# Minibinder mutations against a MarR-type helix-turn-helix protein

A loop arginine stands out in the binding site of this target, an HTH marR-type domain-containing protein from Streptomycetaceae. The starting design, a three-helix minibinder of 71 residues, meets it with a salt bridge, hydrogen bonds and an aromatic ring. All structures and outcomes here are computed, so experiments might show something different.

Target sequence: MDQLAQAAALYYRNFAAVAAERDLTLMQGKMLGLLRRPMPMRSLADLLACDASNVTGIVDRLAARGLVRREADPSDRRVKRVILTEEGEETVRQIRSELMSNLTGLEGLGEEDRRSFQRLLGQVLPAVSV

Starting binder sequence: SPREKEIVKRFASELAKAVDAIIRFKSGEITEEELQKEKDKLFEVYVEIKKMGGNSRLLKILAELAFLALF

Predicted starting complex, target first:
Amino acid sequence: MDQLAQAAALYYRNFAAVAAERDLTLMQGKMLGLLRRPMPMRSLADLLACDASNVTGIVDRLAARGLVRREADPSDRRVKRVILTEEGEETVRQIRSELMSNLTGLEGLGEEDRRSFQRLLGQVLPAVSV
Amino acid sequence: SPREKEIVKRFASELAKAVDAIIRFKSGEITEEELQKEKDKLFEVYVEIKKMGGNSRLLKILAELAFLALF
């Protein structure tokens, strides 16, 4: 349990460093990663666990850099969605590629190791009370 | 609620599948397109997990791992 939390913290630090190489704050990098599809502003606030004014500020800064844009939701024109620009998509691809290259040693994990991890997840996650 | 337990069960399943896909991608067993398809499935359950909220420390830690896996 503590090792899993430590591994998550280490990878999160690595993510923050990769984002910082591109002059992105942690929250800016997180928002870019969450834009796997066009997302309403409210959905992004929920996902980032921050209020609407914080989300607006992050979107404004990313838009000023040409990485995202706003568009009207086709089903409700009063709703604004955030979408990656072409430059935003390229930035995400670069971050993804670097994070993947930083995951060293995974090629050595055998099928038994993967099954053990899957078994552990199957045992602990369903027991979580919500 | 039974709905929340079902969502957590799907999350566990999709997270395990996405981690397996990352490892298989790094070993050359699957393509990037196949990897991203598995990540998209995880993403949709991740969205549901974040909507639910809740106070579970374990679920919060695993949601952070899921976010890193989604990138």

That arginine is target Arg36. All mutations are in the binder, and each variant is compared with the parent sequence, meaning the best design up to that point.

## 1. Phe43Ile

Phe43Ile gives far lower predicted affinity. In the parent sequence, this helix 2 ring lies against target Leu34, Arg36, Arg37 and Met39, whereas the variant cannot be placed reliably on the target. A shorter, branched side chain probably cannot cover the same surface.

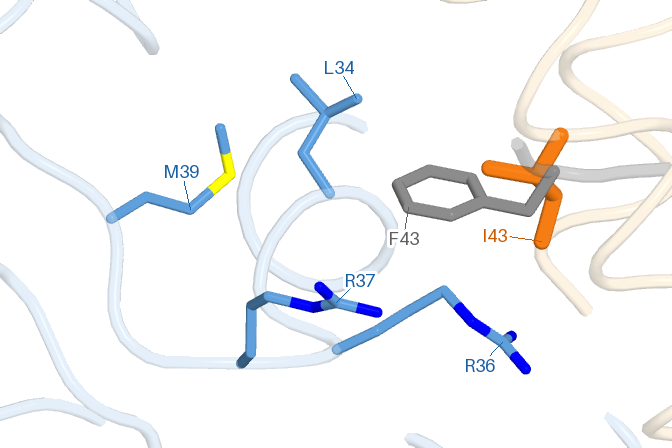
Phe43Ile, with the old side chain in gray, the new one in orange, and target Leu34, Arg36, Arg37 and Met39 in blue. Only one of the repeated predictions is pictured each time, with dashes for its possible hydrogen bonds; the description keeps to bonds found in a majority of the models.

## 2. Val19Tyr/Lys50Leu/Met52Ile

Predicted affinity is lower with Val19Tyr/Lys50Leu/Met52Ile. On helix 1, Val19 rests against target Phe117, but tyrosine only grazes target Leu106. On helix 2, Leu50 keeps the contact with target Leu47, and Ile52 gains one with target Val130. Binder Phe43, Tyr46 and Phe67 all lose some packing. The bulky tyrosine may disturb the fit, though its effect is not isolated.

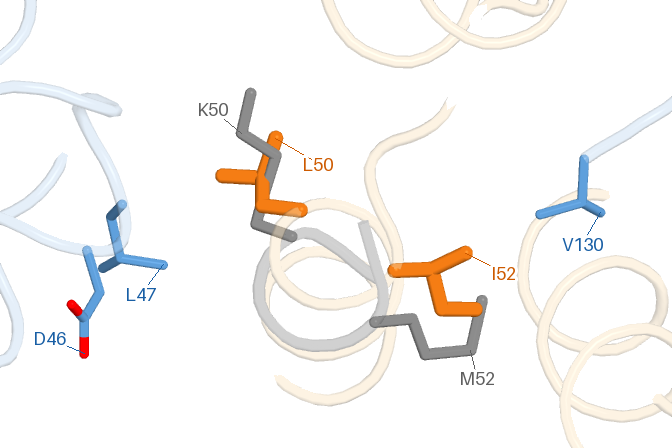
Lys50Leu and Met52Ile with target Asp46, Leu47 and Val130.

## 3. Leu70Ile

With Leu70Ile, at the end of helix 3, predicted affinity is higher. The backbone hydrogen bond to target Arg36 remains, and the new side chain also leans against that arginine. Binder Val47 gains contact with target Leu47. Branching closer to the backbone may fit the arginine's hydrocarbon stem better. This variant becomes the parent sequence.

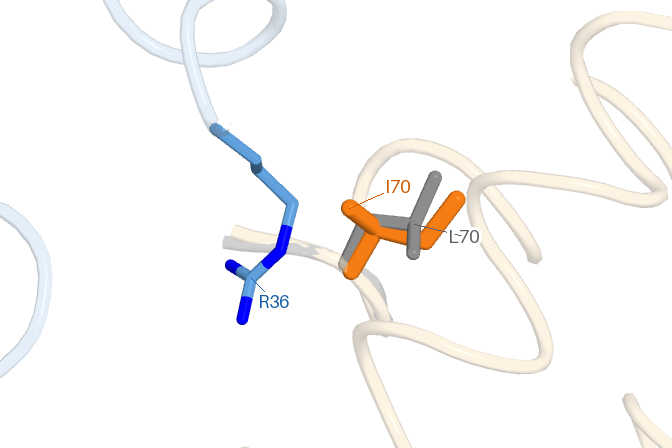
Leu70Ile beside target Arg36.

## 4. Phe25Tyr

Phe25Tyr leaves predicted affinity about the same. Either ring at this helix 1 position sits against target Met100, so the added hydroxyl seems to matter little. The parent sequence keeps phenylalanine.

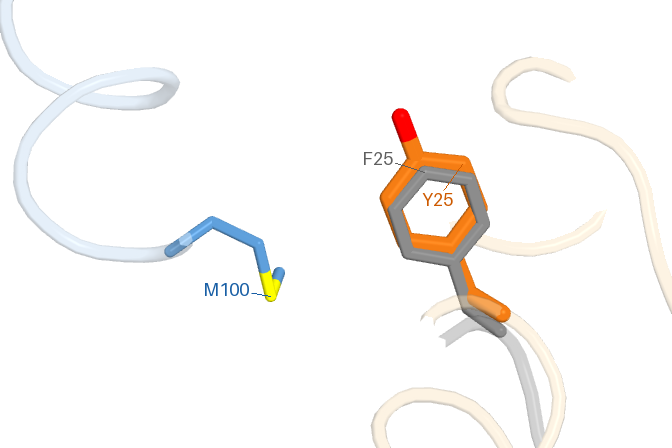
Phe25Tyr beside target Met100.

## 5. Ile61Val/Leu62Met/Glu64Phe

The helix 3 variant Ile61Val/Leu62Met/Glu64Phe has much lower predicted affinity. Ile61 reaches target Leu4 and Ala5, while the shorter valine makes no lasting contact. Met62 still meets target Leu125, and Phe64 keeps target Tyr12 and adds Ala8. Nearby packing rearranges, with binder Leu58 leaving target Met1 and binder Leu65 leaving target Ala8. A poorer fit along the target's first helix is plausible, but no single mutation can be blamed.

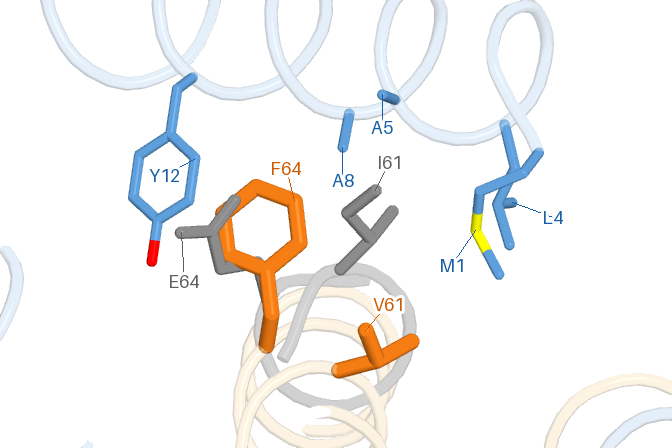
Ile61Val and Glu64Phe with target Met1, Leu4, Ala5, Ala8 and Tyr12.

## 6. Phe43Pro

Predicted affinity is far lower for Phe43Pro. The ring's broad contact shrinks to a light touch on target Arg36 and Arg37. Gains elsewhere, including a salt bridge from binder Glu32 to target Arg96, do not compensate. Proline may distort helix 2, but since isoleucine also fares badly, the missing ring is the likely common cause.

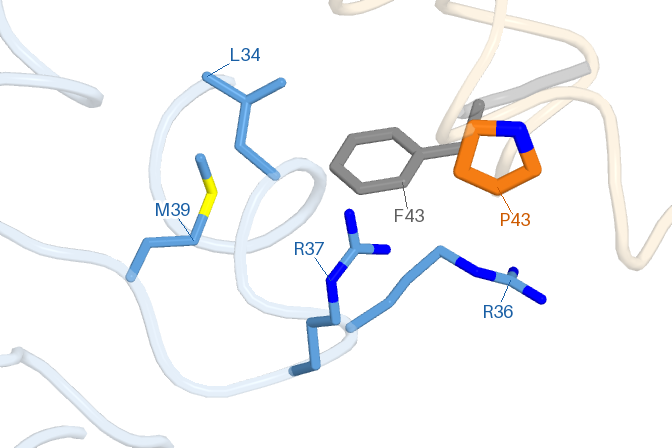
Phe43Pro with target Leu34, Arg36, Arg37 and Met39.

## 7. Glu48Ala/Lys50Met/Leu59Ser

Glu48Ala/Lys50Met/Leu59Ser results in much lower predicted affinity. Position 48 has no stable target contact either way, and Met50 meets target Leu47 as lysine does. Ser59 loses leucine's faint contact with target Leu125 and Val128. Binder Tyr46 gains target Leu34, while binder Phe43 and Ile61 lose target Met39 and Leu4, respectively. These modest changes do not readily explain so large a drop, though serine might destabilize helix 3.

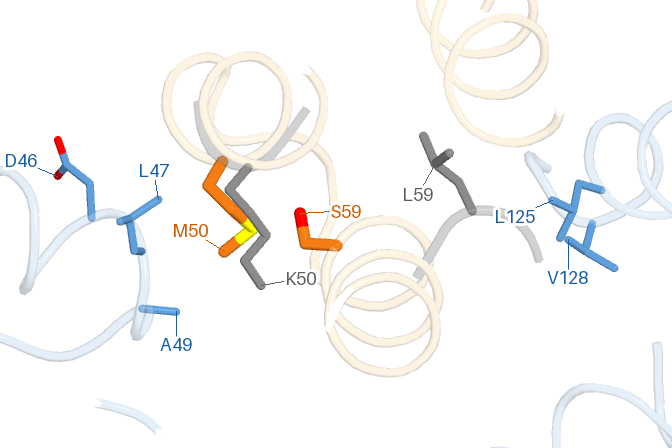
Lys50Met and Leu59Ser with target Asp46, Leu47, Ala49, Leu125 and Val128.

## 8. Leu58Phe

Predicted affinity is essentially unchanged by Leu58Phe. The ring on helix 3 retains leucine's contacts with target Met1 and Val128 and also reaches Val124. There appears to be room for extra bulk but little reward for it, and the mutation is not kept.

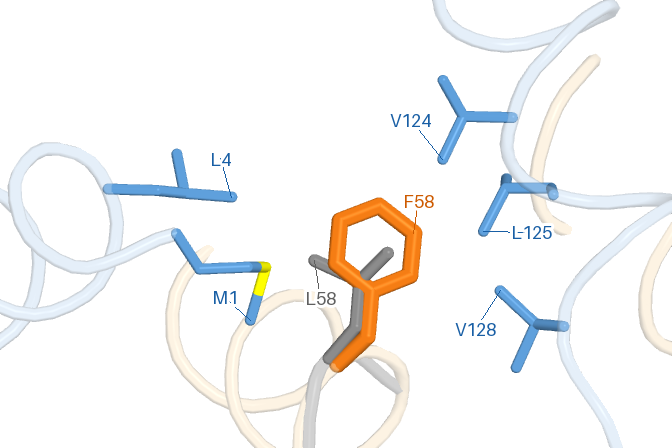
Leu58Phe among target Met1, Leu4, Val124, Leu125 and Val128.

## 9. Val8Ala/Glu48Ala/Ile61Thr

For Val8Ala/Glu48Ala/Ile61Thr, predicted affinity is far lower. Val8 on helix 1 sits against target Leu125, whereas alanine only brushes that residue and Val128. Position 48 still makes no lasting contact. Thr61 stays against target Leu4 and Ala5 but brings a hydroxyl to a nonpolar patch. Weaker hydrophobic burial at positions 8 and 61 may outweigh the new contacts made by binder Lys5 and Tyr46.

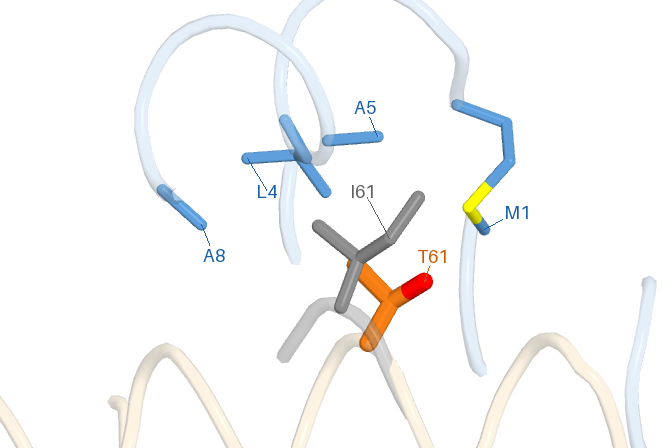
Ile61Thr with target Met1, Leu4, Ala5 and Ala8.

## 10. Lys9Gln/Ala16Ser/Phe43Ile

Lys9Gln/Ala16Ser/Phe43Ile shows much lower predicted affinity. In the parent sequence, Lys9 skims target Pro126, Ala16 meets target Gln118, and Phe43 covers the target's Arg36 loop. The variant has no dependable bound arrangement to compare. Phe43Ile alone has the same effect in variant 1, so it is probably enough to explain this result.

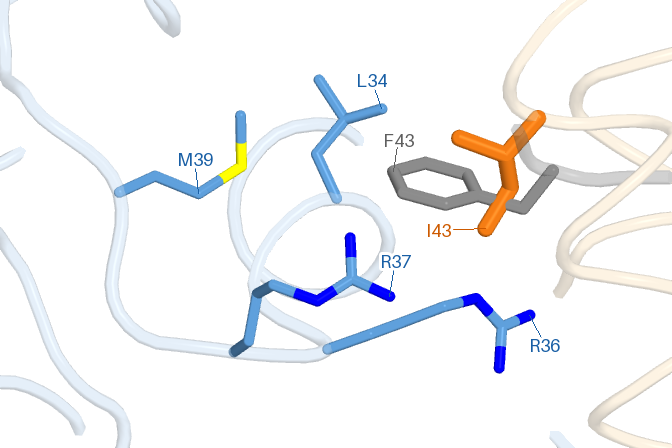
Phe43Ile facing target Leu34, Arg36, Arg37 and Met39.

## 11. Glu44Gln

With Glu44Gln, predicted affinity holds about level. Removing this helix 2 charge breaks the salt bridge to target Arg37, and binder Phe43 loses touch with target Met39. Neither interaction seems essential. The parent sequence retains Glu44.

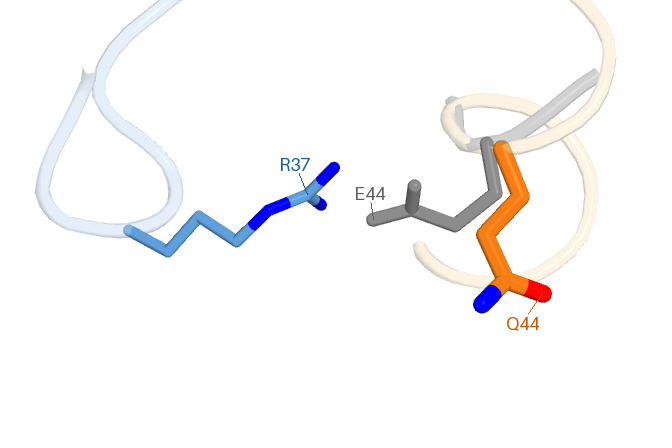
Glu44Gln beside target Arg37.

## 12. Ala12Ile/Lys50Met/Phe71Met

Ala12Ile/Lys50Met/Phe71Met gives higher predicted affinity. On helix 1, Ile12 keeps alanine's contact with target Leu125 and extends to Leu121. Met50 stays on target Leu47. At the binder's C terminus, Met71 preserves the contacts with target Phe15, Gly33 and Leu99 and the backbone hydrogen bond to Arg96, but gives up the ring's packing against target Val92, Ile95 and Arg96.

Elsewhere, binder Lys9, Ile23 and Tyr46 gain target Leu125, Leu109 and Leu34, respectively, while binder Leu62 leaves Leu125. Fuller hydrophobic packing at position 12 is a plausible reason for the gain, but the mutations are not tested singly. All three join Leu70Ile in the parent sequence.

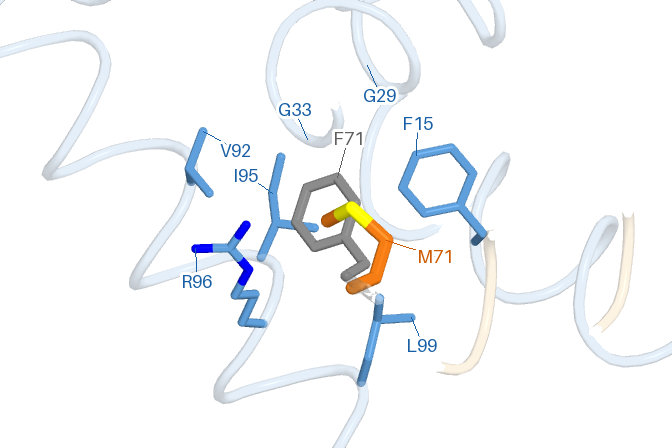
Phe71Met with target Phe15, Gly33, Val92, Ile95, Arg96 and Leu99.

## 13. Ala16Gln/Gln36Glu/Leu58Pro

Predicted affinity is lower with Ala16Gln/Gln36Glu/Leu58Pro. Gln16 adds a hydrogen bond to target Gln118, and binder Glu36 replaces a hydrogen bond to target Arg36 with salt bridges to target Arg36 and Arg96. However, Pro58 loses target Val124 and Ala127. The binder also shifts, separating its Ile12 from target Leu125 and its Val19 from target Phe117. The added polar bonds apparently do not make up for the disturbed packing.

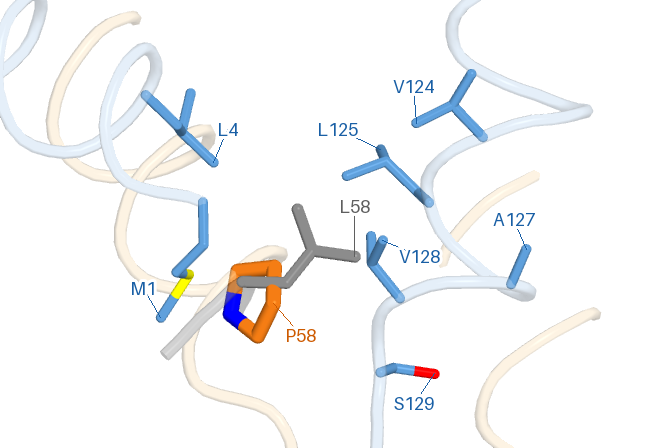
Leu58Pro with target Met1, Val124, Ala127 and Val128.

## 14. Phe25Tyr/Val47Ile/Leu59Ile

Phe25Tyr/Val47Ile/Leu59Ile makes little difference to predicted affinity. Tyr25 stays on target Met100, and binder Ile47 stays on target Leu47. Ile59 lets go of target Val128, while binder Phe43 and Tyr46 lose target Arg37 and Leu34, respectively. These conservative mutations seem tolerated together, but are not carried forward.

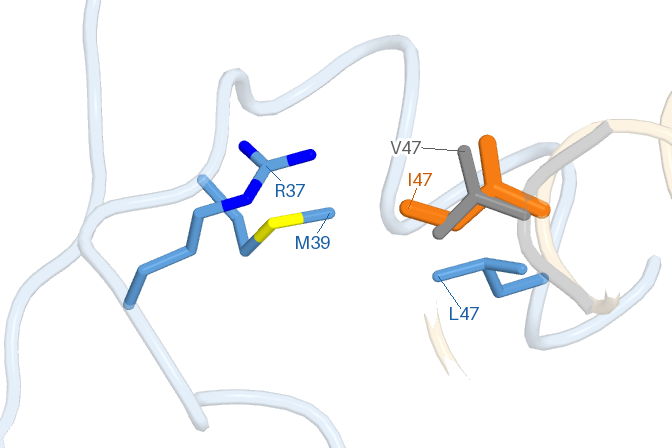
Val47Ile with target Arg37, Met39 and Leu47.

## 15. Ile22Val/Phe67Gln/Ile70Glu

Ile22Val/Phe67Gln/Ile70Glu has far lower predicted affinity. In the parent sequence, Ile22 touches target Met100, Phe67 nestles among target Tyr12, Phe15, Lys30 and Leu34, and the Ile70 backbone bonds to target Arg36. No trustworthy complex emerges for the variant, so its contacts are unknown. Placing polar groups in this largely hydrophobic region is a likely cost.

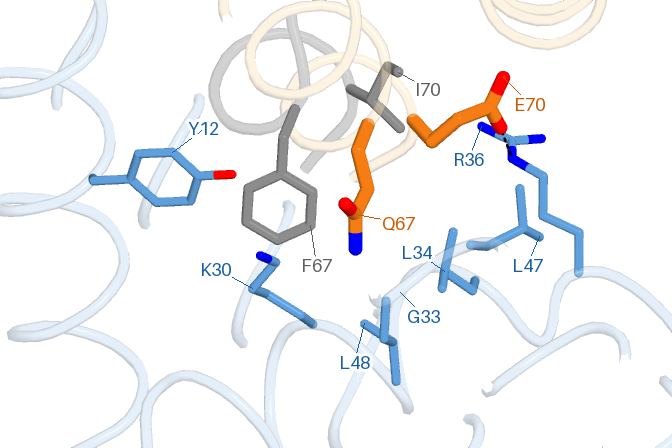
Phe67Gln and Ile70Glu with target Tyr12, Lys30, Leu34 and Arg36.

## 16. Asp40Val/Glu64Val/Phe67Met

With Asp40Val/Glu64Val/Phe67Met, predicted affinity is much lower. Val40 on helix 2 cannot form aspartate's salt bridge to target Arg36. Val64 loses target Tyr12 and hardly reaches Ala8, while Met67 trades target Leu34 for Tyr11. Binder Ala69 and Ile70 gain contacts, but Phe43, Tyr46 and Leu58 lose some. The missing charge pair and the missing ring may both contribute.

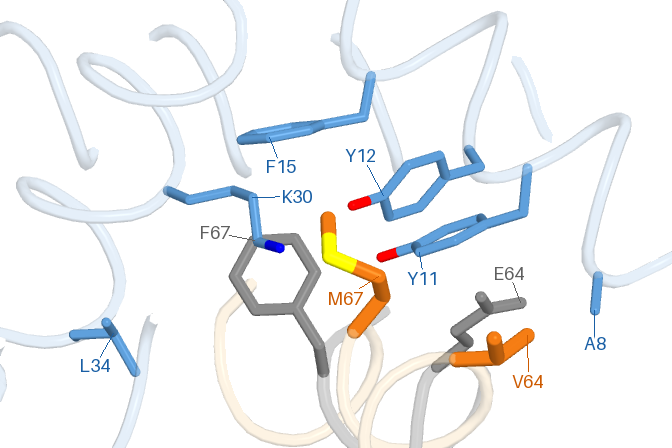
Phe67Met and Glu64Val with target Ala8, Tyr11, Tyr12, Phe15, Lys30 and Leu34.

## The resulting design

The best design overall is variant 12, which carries Ala12Ile/Lys50Met/Leu70Ile/Phe71Met relative to the start. Its predicted affinity is higher than the starting design's, and its interface is modelled with confidence.

Final binder sequence: SPREKEIVKRFISELAKAVDAIIRFKSGEITEEELQKEKDKLFEVYVEIMKMGGNSRLLKILAELAFLAIM

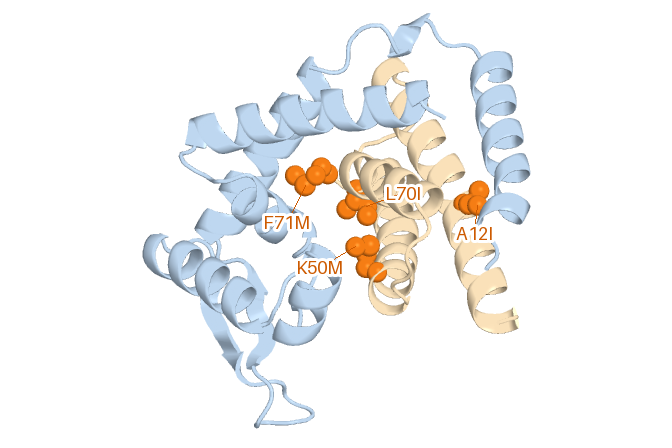
The final complex, with the target in pale blue, the binder in pale orange and the side chains that differ from the start as orange spheres.

## What this target wants from a binder

The predictions favor broad hydrophobic coverage. The clearest requirement is phenylalanine at binder position 43, over the target's Arg36 loop, and the only gain traced to a single mutation is isoleucine at 70. Combined mutations suggest keeping valine at 8 and 19 and isoleucine at 12 against the target's C-terminal helix, isoleucine at 61 against its first helix, and phenylalanine at 67 near target Tyr12 and Phe15. Methionine is accommodated at 50 and 71, and positions 25 and 58 accept tyrosine and phenylalanine, respectively.

Among the binder's charged residues, Asp40 and Glu64 look worth keeping, though neither is tested alone, while the Glu44 salt bridge appears dispensable. The predictions argue against proline in the contacting helices, against shrinking the main hydrophobic side chains or making them polar, and against adding polar bonds at the expense of packing.